Side-chain substitutions in a minibinder against an Enterococcus faecalis DUF1524 protein

Our target was the DUF1524 domain-containing protein from Enterococcus faecalis.

Target sequence: MISDRYLTYFDQVFPDYLPNPVPKKYTWNEFLLDNFTKFDRVHQDPQLKRFAELTHSIGNITVVPLGFNSGRSLSFKDYWDYSLEQLSIFLASFHSWESYVHTYEMQPFLNEQYQPVALWKNHLKKDPFILPQNIEEINEYLVQVNQRIEKRGQRIVNRL

Starting binder sequence: MRDEFKELLKRVLKHLHKEASGDDVDVKVYDRDSPDYDEDDVEDALKDIDDVYDVWNLGGLDFVVVVRRRRR

Here is the predicted structure of the unmutated complex.
């Protein structure tokens, strides 16, 4: 399900591509289907299309400690880098972050010091509420996140 | 394709937990987009969790995933 905050920023970039009203359980697969027949900007933005296709991939799923989801900011749940920053702080307080990284193959999102990598230029600054504000920044994030989801998915598959 | 992904996810999570810690885990995957989705089933799955992993979806995923450590 696409979060309300992500839909708000998406609608600024692609006005009139969302149904009105947006369904309660609106997914990236439904978004792609709705826009497949409209010859819209989604077909012209391969990274947005790829991000929607990767929604249900093993590289885009993980498990978290009990209670983490209820404590996570609703504003950032669709952003890998913000979510991983908060998860790493939470798990580091239990000395569990590095073992979690190896268990769930989180390395593609991290540098060599196990720190989440910034996925766009203003990410992970001391103001955690700075979000992408235009199409170029959204695309910067999408390029980075898609590559890392794909790499993580491949690492997981290689362990099977 | 959604059902195949759910089964892949269960297999992957069981394997990763077994490899990392030796734990056998039960994995239940609930599809919020399924016409069979029932929030009471999710609440029941969470009710008897002993030593547990929470449900996560990231990037707008439509699944609820419950991972429960099995007794040995």
């Amino acid at each position: 399900m696409i979060s309300d905050r992500y839909l708000t920023y998406f609608d600024q970039v692609f006005p009139d591509y969302l149904p009105n009203p947006v369904p309660k359980k609106y997914t990236w697969n439904e978004f792609l289907l709705d826009n497949f027949t409209k010859f819209d900007r989604v077909h012209q933005d391969p990274q947005l299309k790829r991000f929607a296709e990767l929604t249900h991939s093993i590289g885009n799923i993980t498990v978290v400690p009990l209670g983490f989801n209820s404590g996570r900011s609703l504003s950032f749940k669709d952003y890998w880098d913000y979510s991983l920053e908060q998860l790493s702080i939470f798990l580091a307080s239990f000395h569990s972050w590095e073992s979690y990284v190896h268990t769930y193959e989180m390395q593609p999102f991290l540098n060599e010091q196990y720190q989440p990598v910034a996925l766009w230029k203003n990410h992970l600054k001391k103001d955690p509420f700075i979000l992408p504000q235009n199409i170029e920044e959204i695309n910067e994030y999408l390029v980075q996140v898609n590559q890392r989801i794909e790499k993580r998915g491949q690492r997981i598959v290689n362990r099977l | 394709m959604r059902d195949e992904f759910k089964e892949l996810l269960k297999r992957v999570l069981k394997h990763l937990h077994k490899e990392a810690s030796g734990d056998d885990v039960d994995v239940k995957v609930y599809d919020r987009d399924s016409p069979d989705y029932d929030e009471d089933d999710v609440e029941d799955a969470l009710k008897d969790i002993d030593d547990v992993y929470d449900v996560w979806n990231l990037g707008g995923l439509d699944f609820v995933v419950v991972v429960r450590r099995r007794r040995r």

Every complex was a predicted structure, and every effect on binding was judged by computation rather than measured.

Let's begin with R2→N + F5→N + D54→L + G59→Y in the binder. R2 and G59 only grazed the target, F5 in the first helix lay against target H56, S57 and I61, and strand residue D54 paired with target V64 and touched L66. Computed binding held level, so the starting design remained the current lead. N5 lost its contacts, L54 kept the backbone pairing, and Y59 reached target F51 and D78 through W80. Gains and losses may have cancelled.

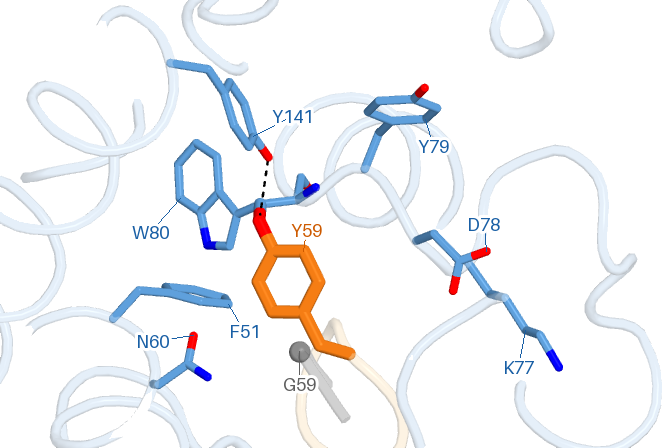
G59→Y is shown near target F51, D78, Y79 and W80, with the old side chain gray, the new one orange and target residues blue. Throughout, dashed lines are the polar contacts of just the one model drawn; some don't hold up in repeat predictions, and the text doesn't count them.

Next came L58→S, at a loop residue that touched target W80 and hydrogen-bonded through its backbone to target N60. This design ranked better and became the current lead. Serine kept that bond, met target F51 and added a hydrogen bond to the backbone of target D78. A small polar side chain probably suited that backbone better than leucine, which cannot offer such a bond.

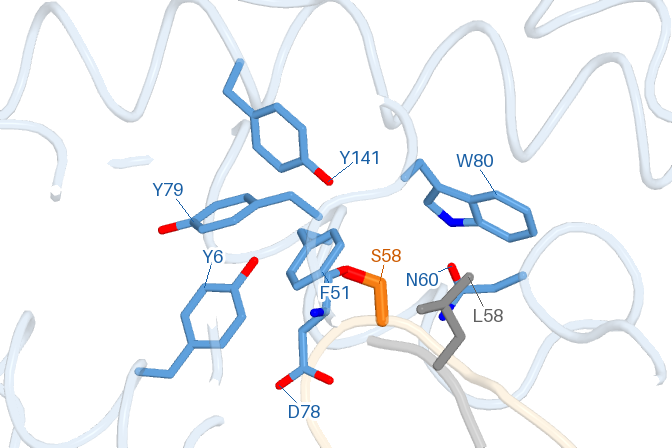
L58→S is shown with target F51, N60, D78 and W80.

R2→K changed a residue in the first helix that just brushed target H56. The ranking hardly moved, and the current lead stayed. Lysine made no lasting contact, as we might expect from a like-charged swap at the fringe.

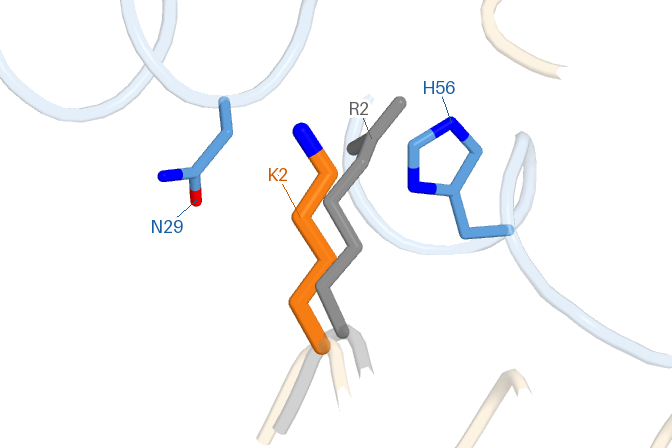
R2→K is shown with target N29 and H56.

Now consider R11→A + D33→Q + G60→M + D62→E. R11 grazed target L160, while the other three, all in loops, made hydrogen bonds: D33 to target M1, G60 to R72, and D62 to M1 and H56. There was no clear predicted gain or loss, and we kept the current lead. E62 preserved its bonds and M60 settled against target M1 and I2, but the bonds from positions 33 and 60 disappeared, perhaps making an even trade.

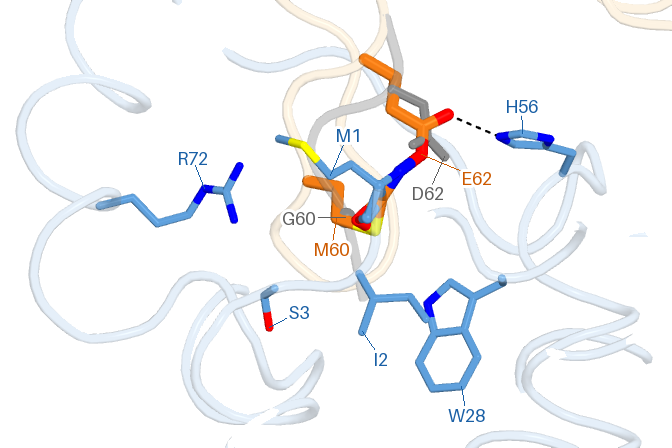
G60→M and D62→E are shown with target M1, I2, H56 and R72.

W56→D replaced a large strand residue that paired with the backbone of target T62 and spread across target V64, R72, K77 through W80, and S83. Computed binding was about the same, leaving the current lead in place. Aspartate barely reached the target, so tryptophan's broad contact was apparently worth less than it looked.

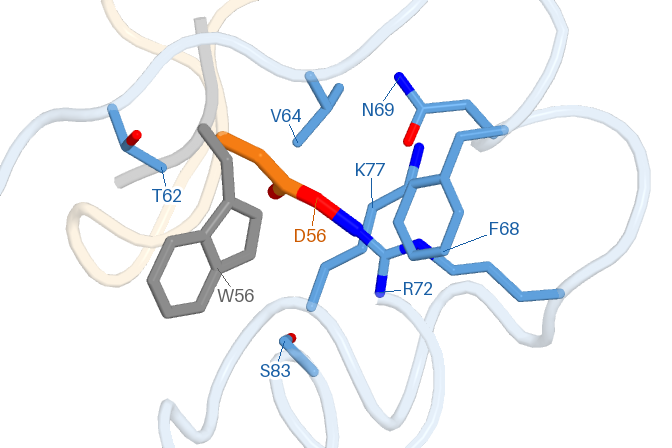
W56→D is shown with target T62, V64, N69 and K77.

Then came L9→A + V12→I + D54→N + F63→Y. L9 skimmed target I58 and I61, and V12 sat against target I58, I156 and L160. D54 bonded to target V64 and N69, and F63 touched target H56. The design ranked worse and was dropped. It could not be placed confidently on the target, so we had no new contacts to read and no way to assign blame.

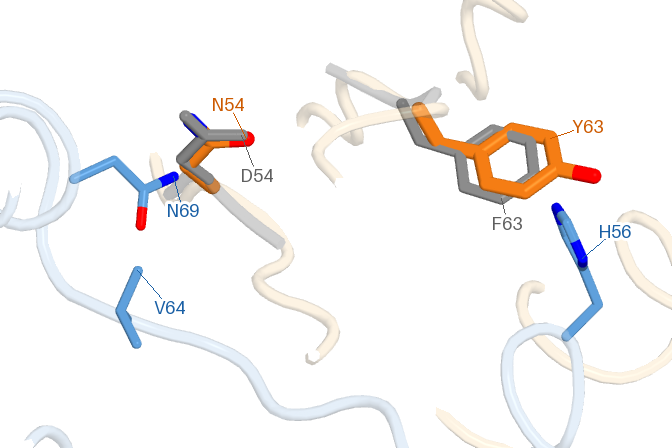
D54→N and F63→Y are shown with target H56, V64 and N69.

L9→M + L16→G + D62→E + F63→P revisited the contacts of L9, D62 and F63, and included L16, which rested on target Y104 and R159. The result was a predicted loss, again without a reliable complex, and the current lead stood. Glycine in a helix and proline in a strand can both destabilize a fold, though neither was tested alone.

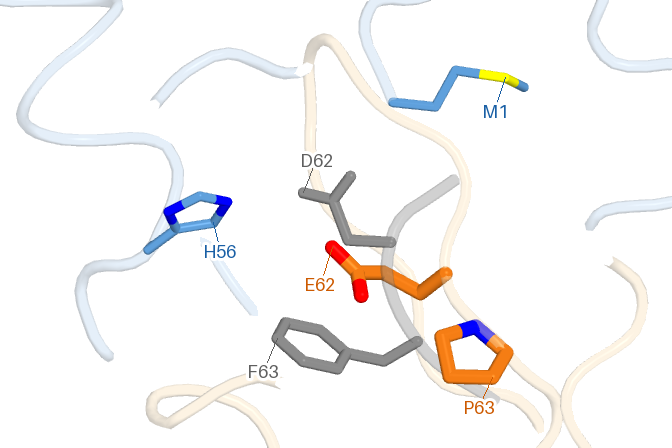
D62→E and F63→P are shown with target M1 and H56.

W56→L returned to the tryptophan lying between target V64 and W80. Computed binding went up, and this became the current lead. Leucine kept the backbone pairing with target T62 and nestled against target T62, V64, F68 and W80. Since aspartate had only matched tryptophan, my reading is that a compact hydrophobic group fitted here better than either a bulky ring or a charge.

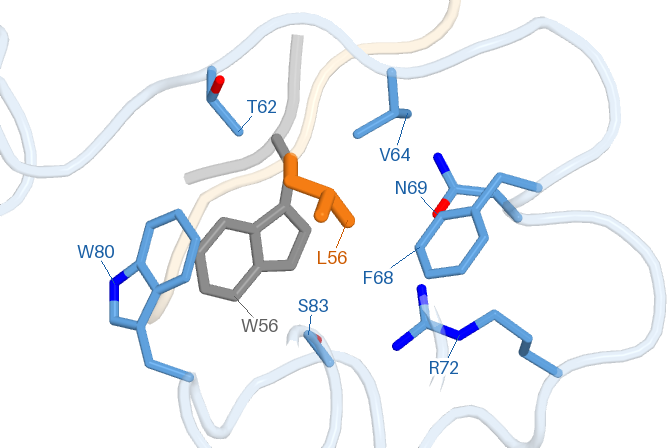
W56→L is shown with target T62, V64, F68 and W80.

What about L13→G? This leucine in the first helix touched target V63. Computed binding fell sharply, and the substitution was discarded. No convincing bound arrangement remained. Glycine probably cost both the hydrophobic contact and some helix stability.

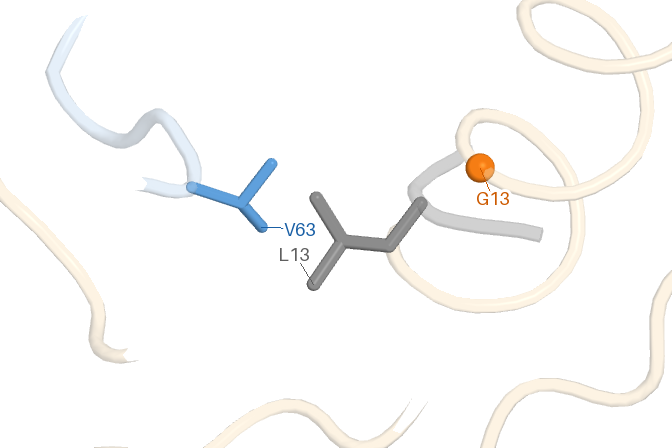
L13→G is shown with target V63.

F5→L changed the ring that covered target H56, S57, I58 and I61. It brought a predicted gain and became the current lead. Leucine touched only target H56 in this model, while further along the helix L13 reached target Y104 and H15 engaged target R159. The smaller side chain may have let the helix settle differently, since the local contacts alone did not explain the gain.

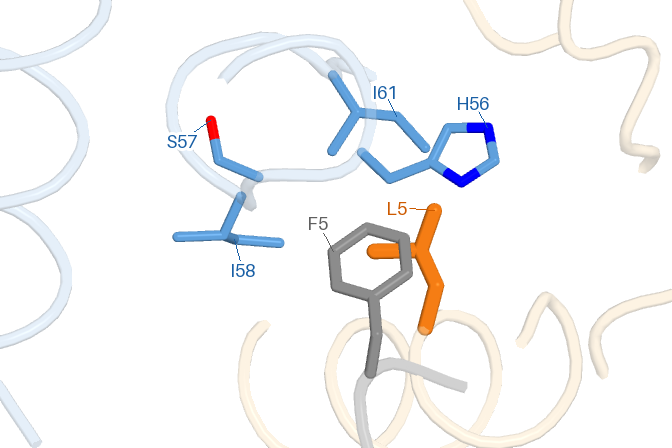
F5→L is shown with target H56, S57, I58 and I61.

With L13 now touching both target V63 and Y104, we came to L13→I. The design ranked far worse and was set aside. Isoleucine scarcely reached V63 and lost Y104. It is as hydrophobic as leucine but branches nearer the backbone, so, taken with glycine, it suggested that leucine's reach and shape mattered.

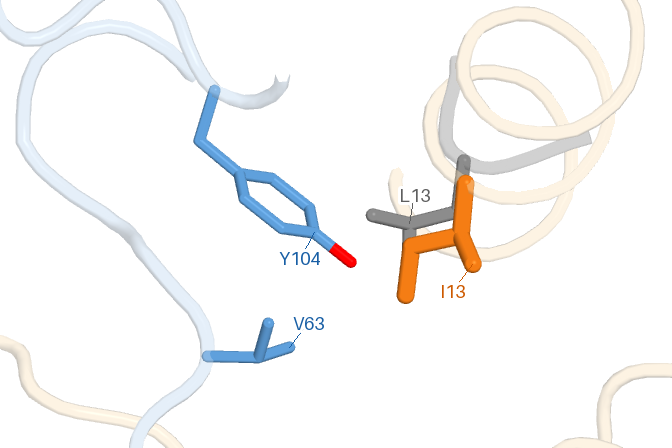
L13→I is shown with target V63 and Y104.

V65→A altered a residue in the binder's third strand that also leaned on target V63. A large predicted loss followed, so valine stayed. Alanine made only glancing contact, probably leaving a gap in the hydrophobic packing around V63.

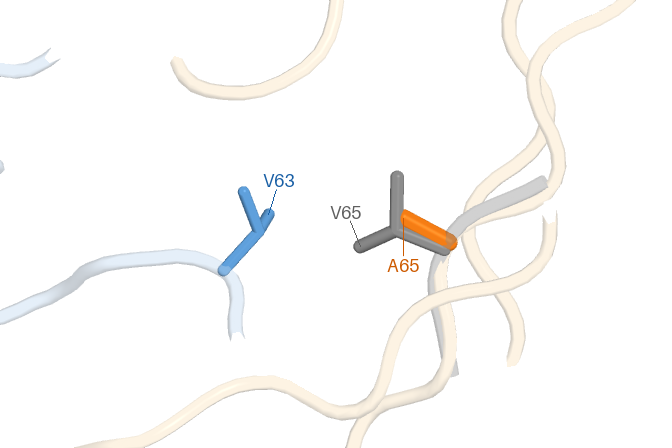
V65→A is shown with target V63.

Next was M1→S + R2→K + H15→V + N57→S. The first two residues had no lasting target contact. H15 bonded to the backbone of target R159 and touched R159 and L160, while N57 lay against target N60 and I61. Computed binding rose, and all four substitutions entered the current lead. V15 kept L160, S57 kept I61, and neighboring S58 regained its bonds to target N60 and D78. That loop may have seated better, but no single substitution could be credited.

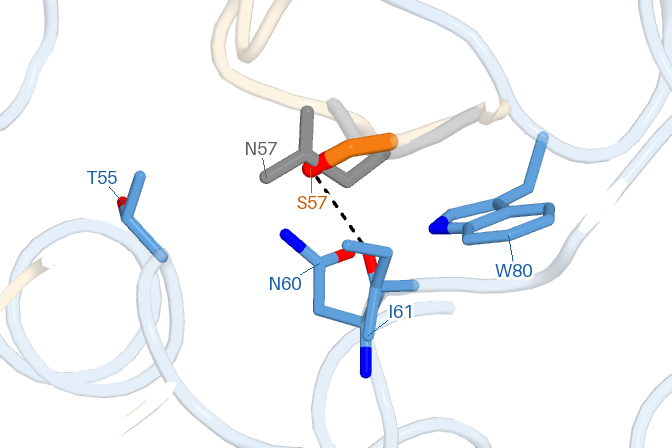
N57→S is shown with target N60, I61 and W80.

L8→E put a charge on the first helix, where leucine touched target I58. The design ranked about level, and the current lead was retained. Glutamate still touched I58, perhaps using its carbon stem while its charge faced water.

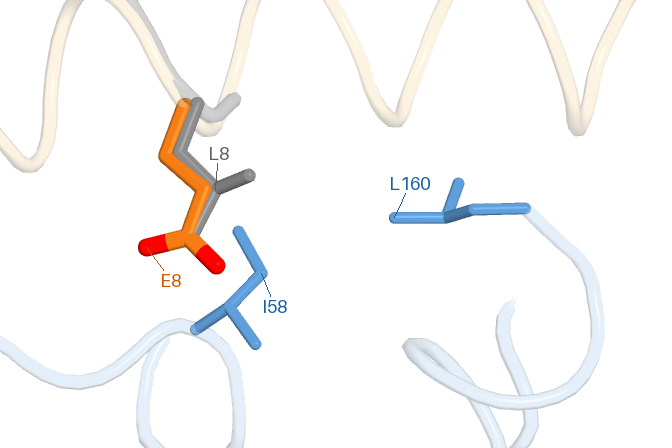
L8→E is shown with target I58 and L160.

K2→L + L9→T + V12→N + L16→F changed much of that helix's contact face. K2 grazed target H56, L9 met I58 and I61, V12 met I58, I156 and L160, and L16 met T103, Y104 and R159. Computed binding dropped steeply, and the design was rejected. Its position on the target was uncertain. Polar groups at 9 and 12 or extra bulk at 16 could each have spoiled the hydrophobic fit.

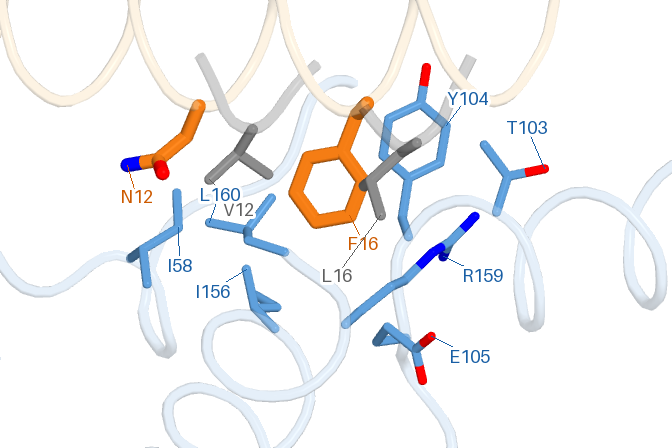
L16→F and V12→N are shown with target I58, T103, Y104, I156, R159 and L160.

K2→D + L9→I + L16→H + L46→W changed three of the same helix positions, along with L46, which touched target L66 from the second helix. This ranked much worse, and the current lead stayed. D2 gained a hydrogen bond to target H56, but I9 retained only target I61, H16 retained only target T103, and W46 lost contact. The new bond apparently could not make up for the lost packing.

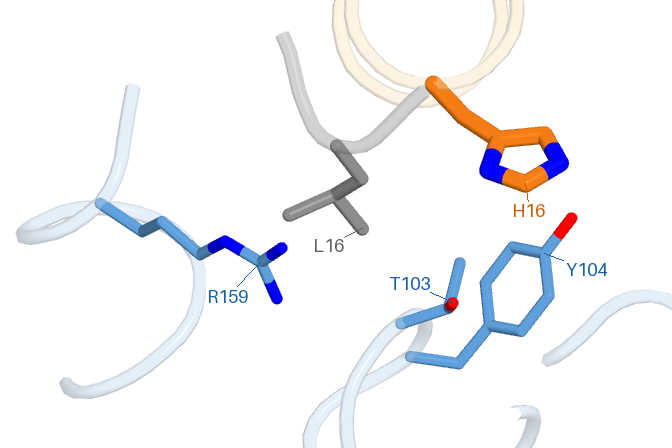
L16→H is shown with target T103, Y104 and R159.

D51→E lengthened an acidic strand residue that made no steady contact with the target. Computed binding was essentially unchanged, and the substitution was not kept. Glutamate made no steady contact either, which probably explained the indifference.

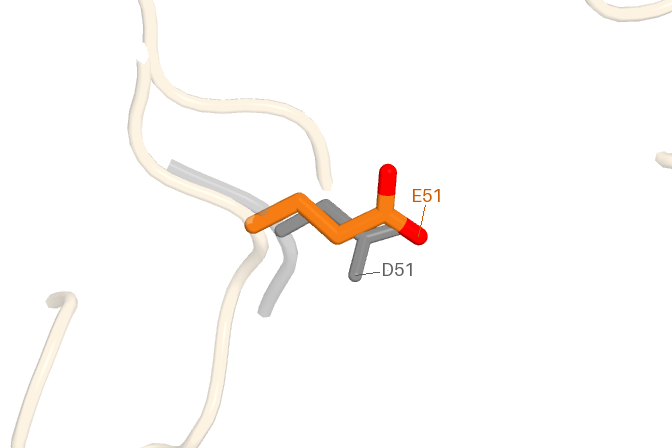
D51→E is shown, with no target residue close enough to be drawn.

The best design overall therefore carried M1→S + R2→K + F5→L + H15→V + W56→L + N57→S + L58→S. It ranked far better than the start, with a confidently predicted interface.

Final binder sequence: SKDELKELLKRVLKVLHKEASGDDVDVKVYDRDSPDYDEDDVEDALKDIDDVYDVLSSGGLDFVVVVRRRRR

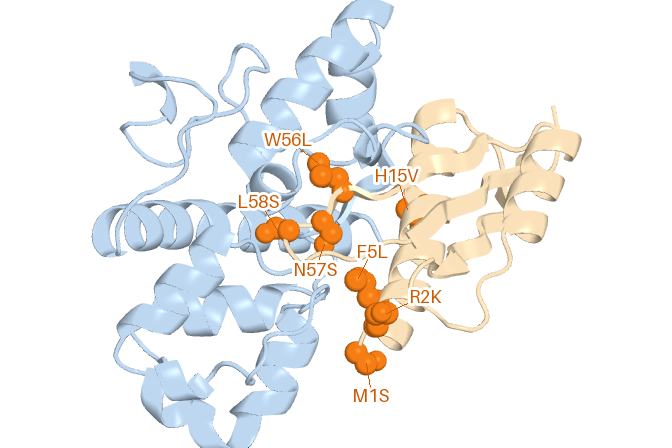
The final complex is shown with the target pale blue, the binder pale orange and the side chains that differ from the start as orange spheres.

So what does this target want? The predictions favored a hydrophobic helix face, with binder L5 and L9 against target I58 and I61, V12 against I58, I156 and L160, and L16 against T103, Y104 and R159. Binder L13 and V65, both on target V63, had the clearest individual support. Binder H17 bonded to target Y104 and E19 formed a salt bridge with target R159, though neither was varied.

Beside the helix, the models favored a binder strand pairing through positions 54 and 56 with target V64 and T62. They preferred a medium hydrophobic side chain at binder 56 and a small hydrogen-bonding one at 58, near the backbone of target D78. Binder positions 2, 8 and 51 tolerated the single substitutions tried.

The predictions argued against shrinking binder 13 or 65, or putting isoleucine at 13. Changes at 9 and 16 also call for caution, although they failed only in combinations. More bulk was no guarantee of better computed binding, since all three single substitutions that were kept made a side chain smaller.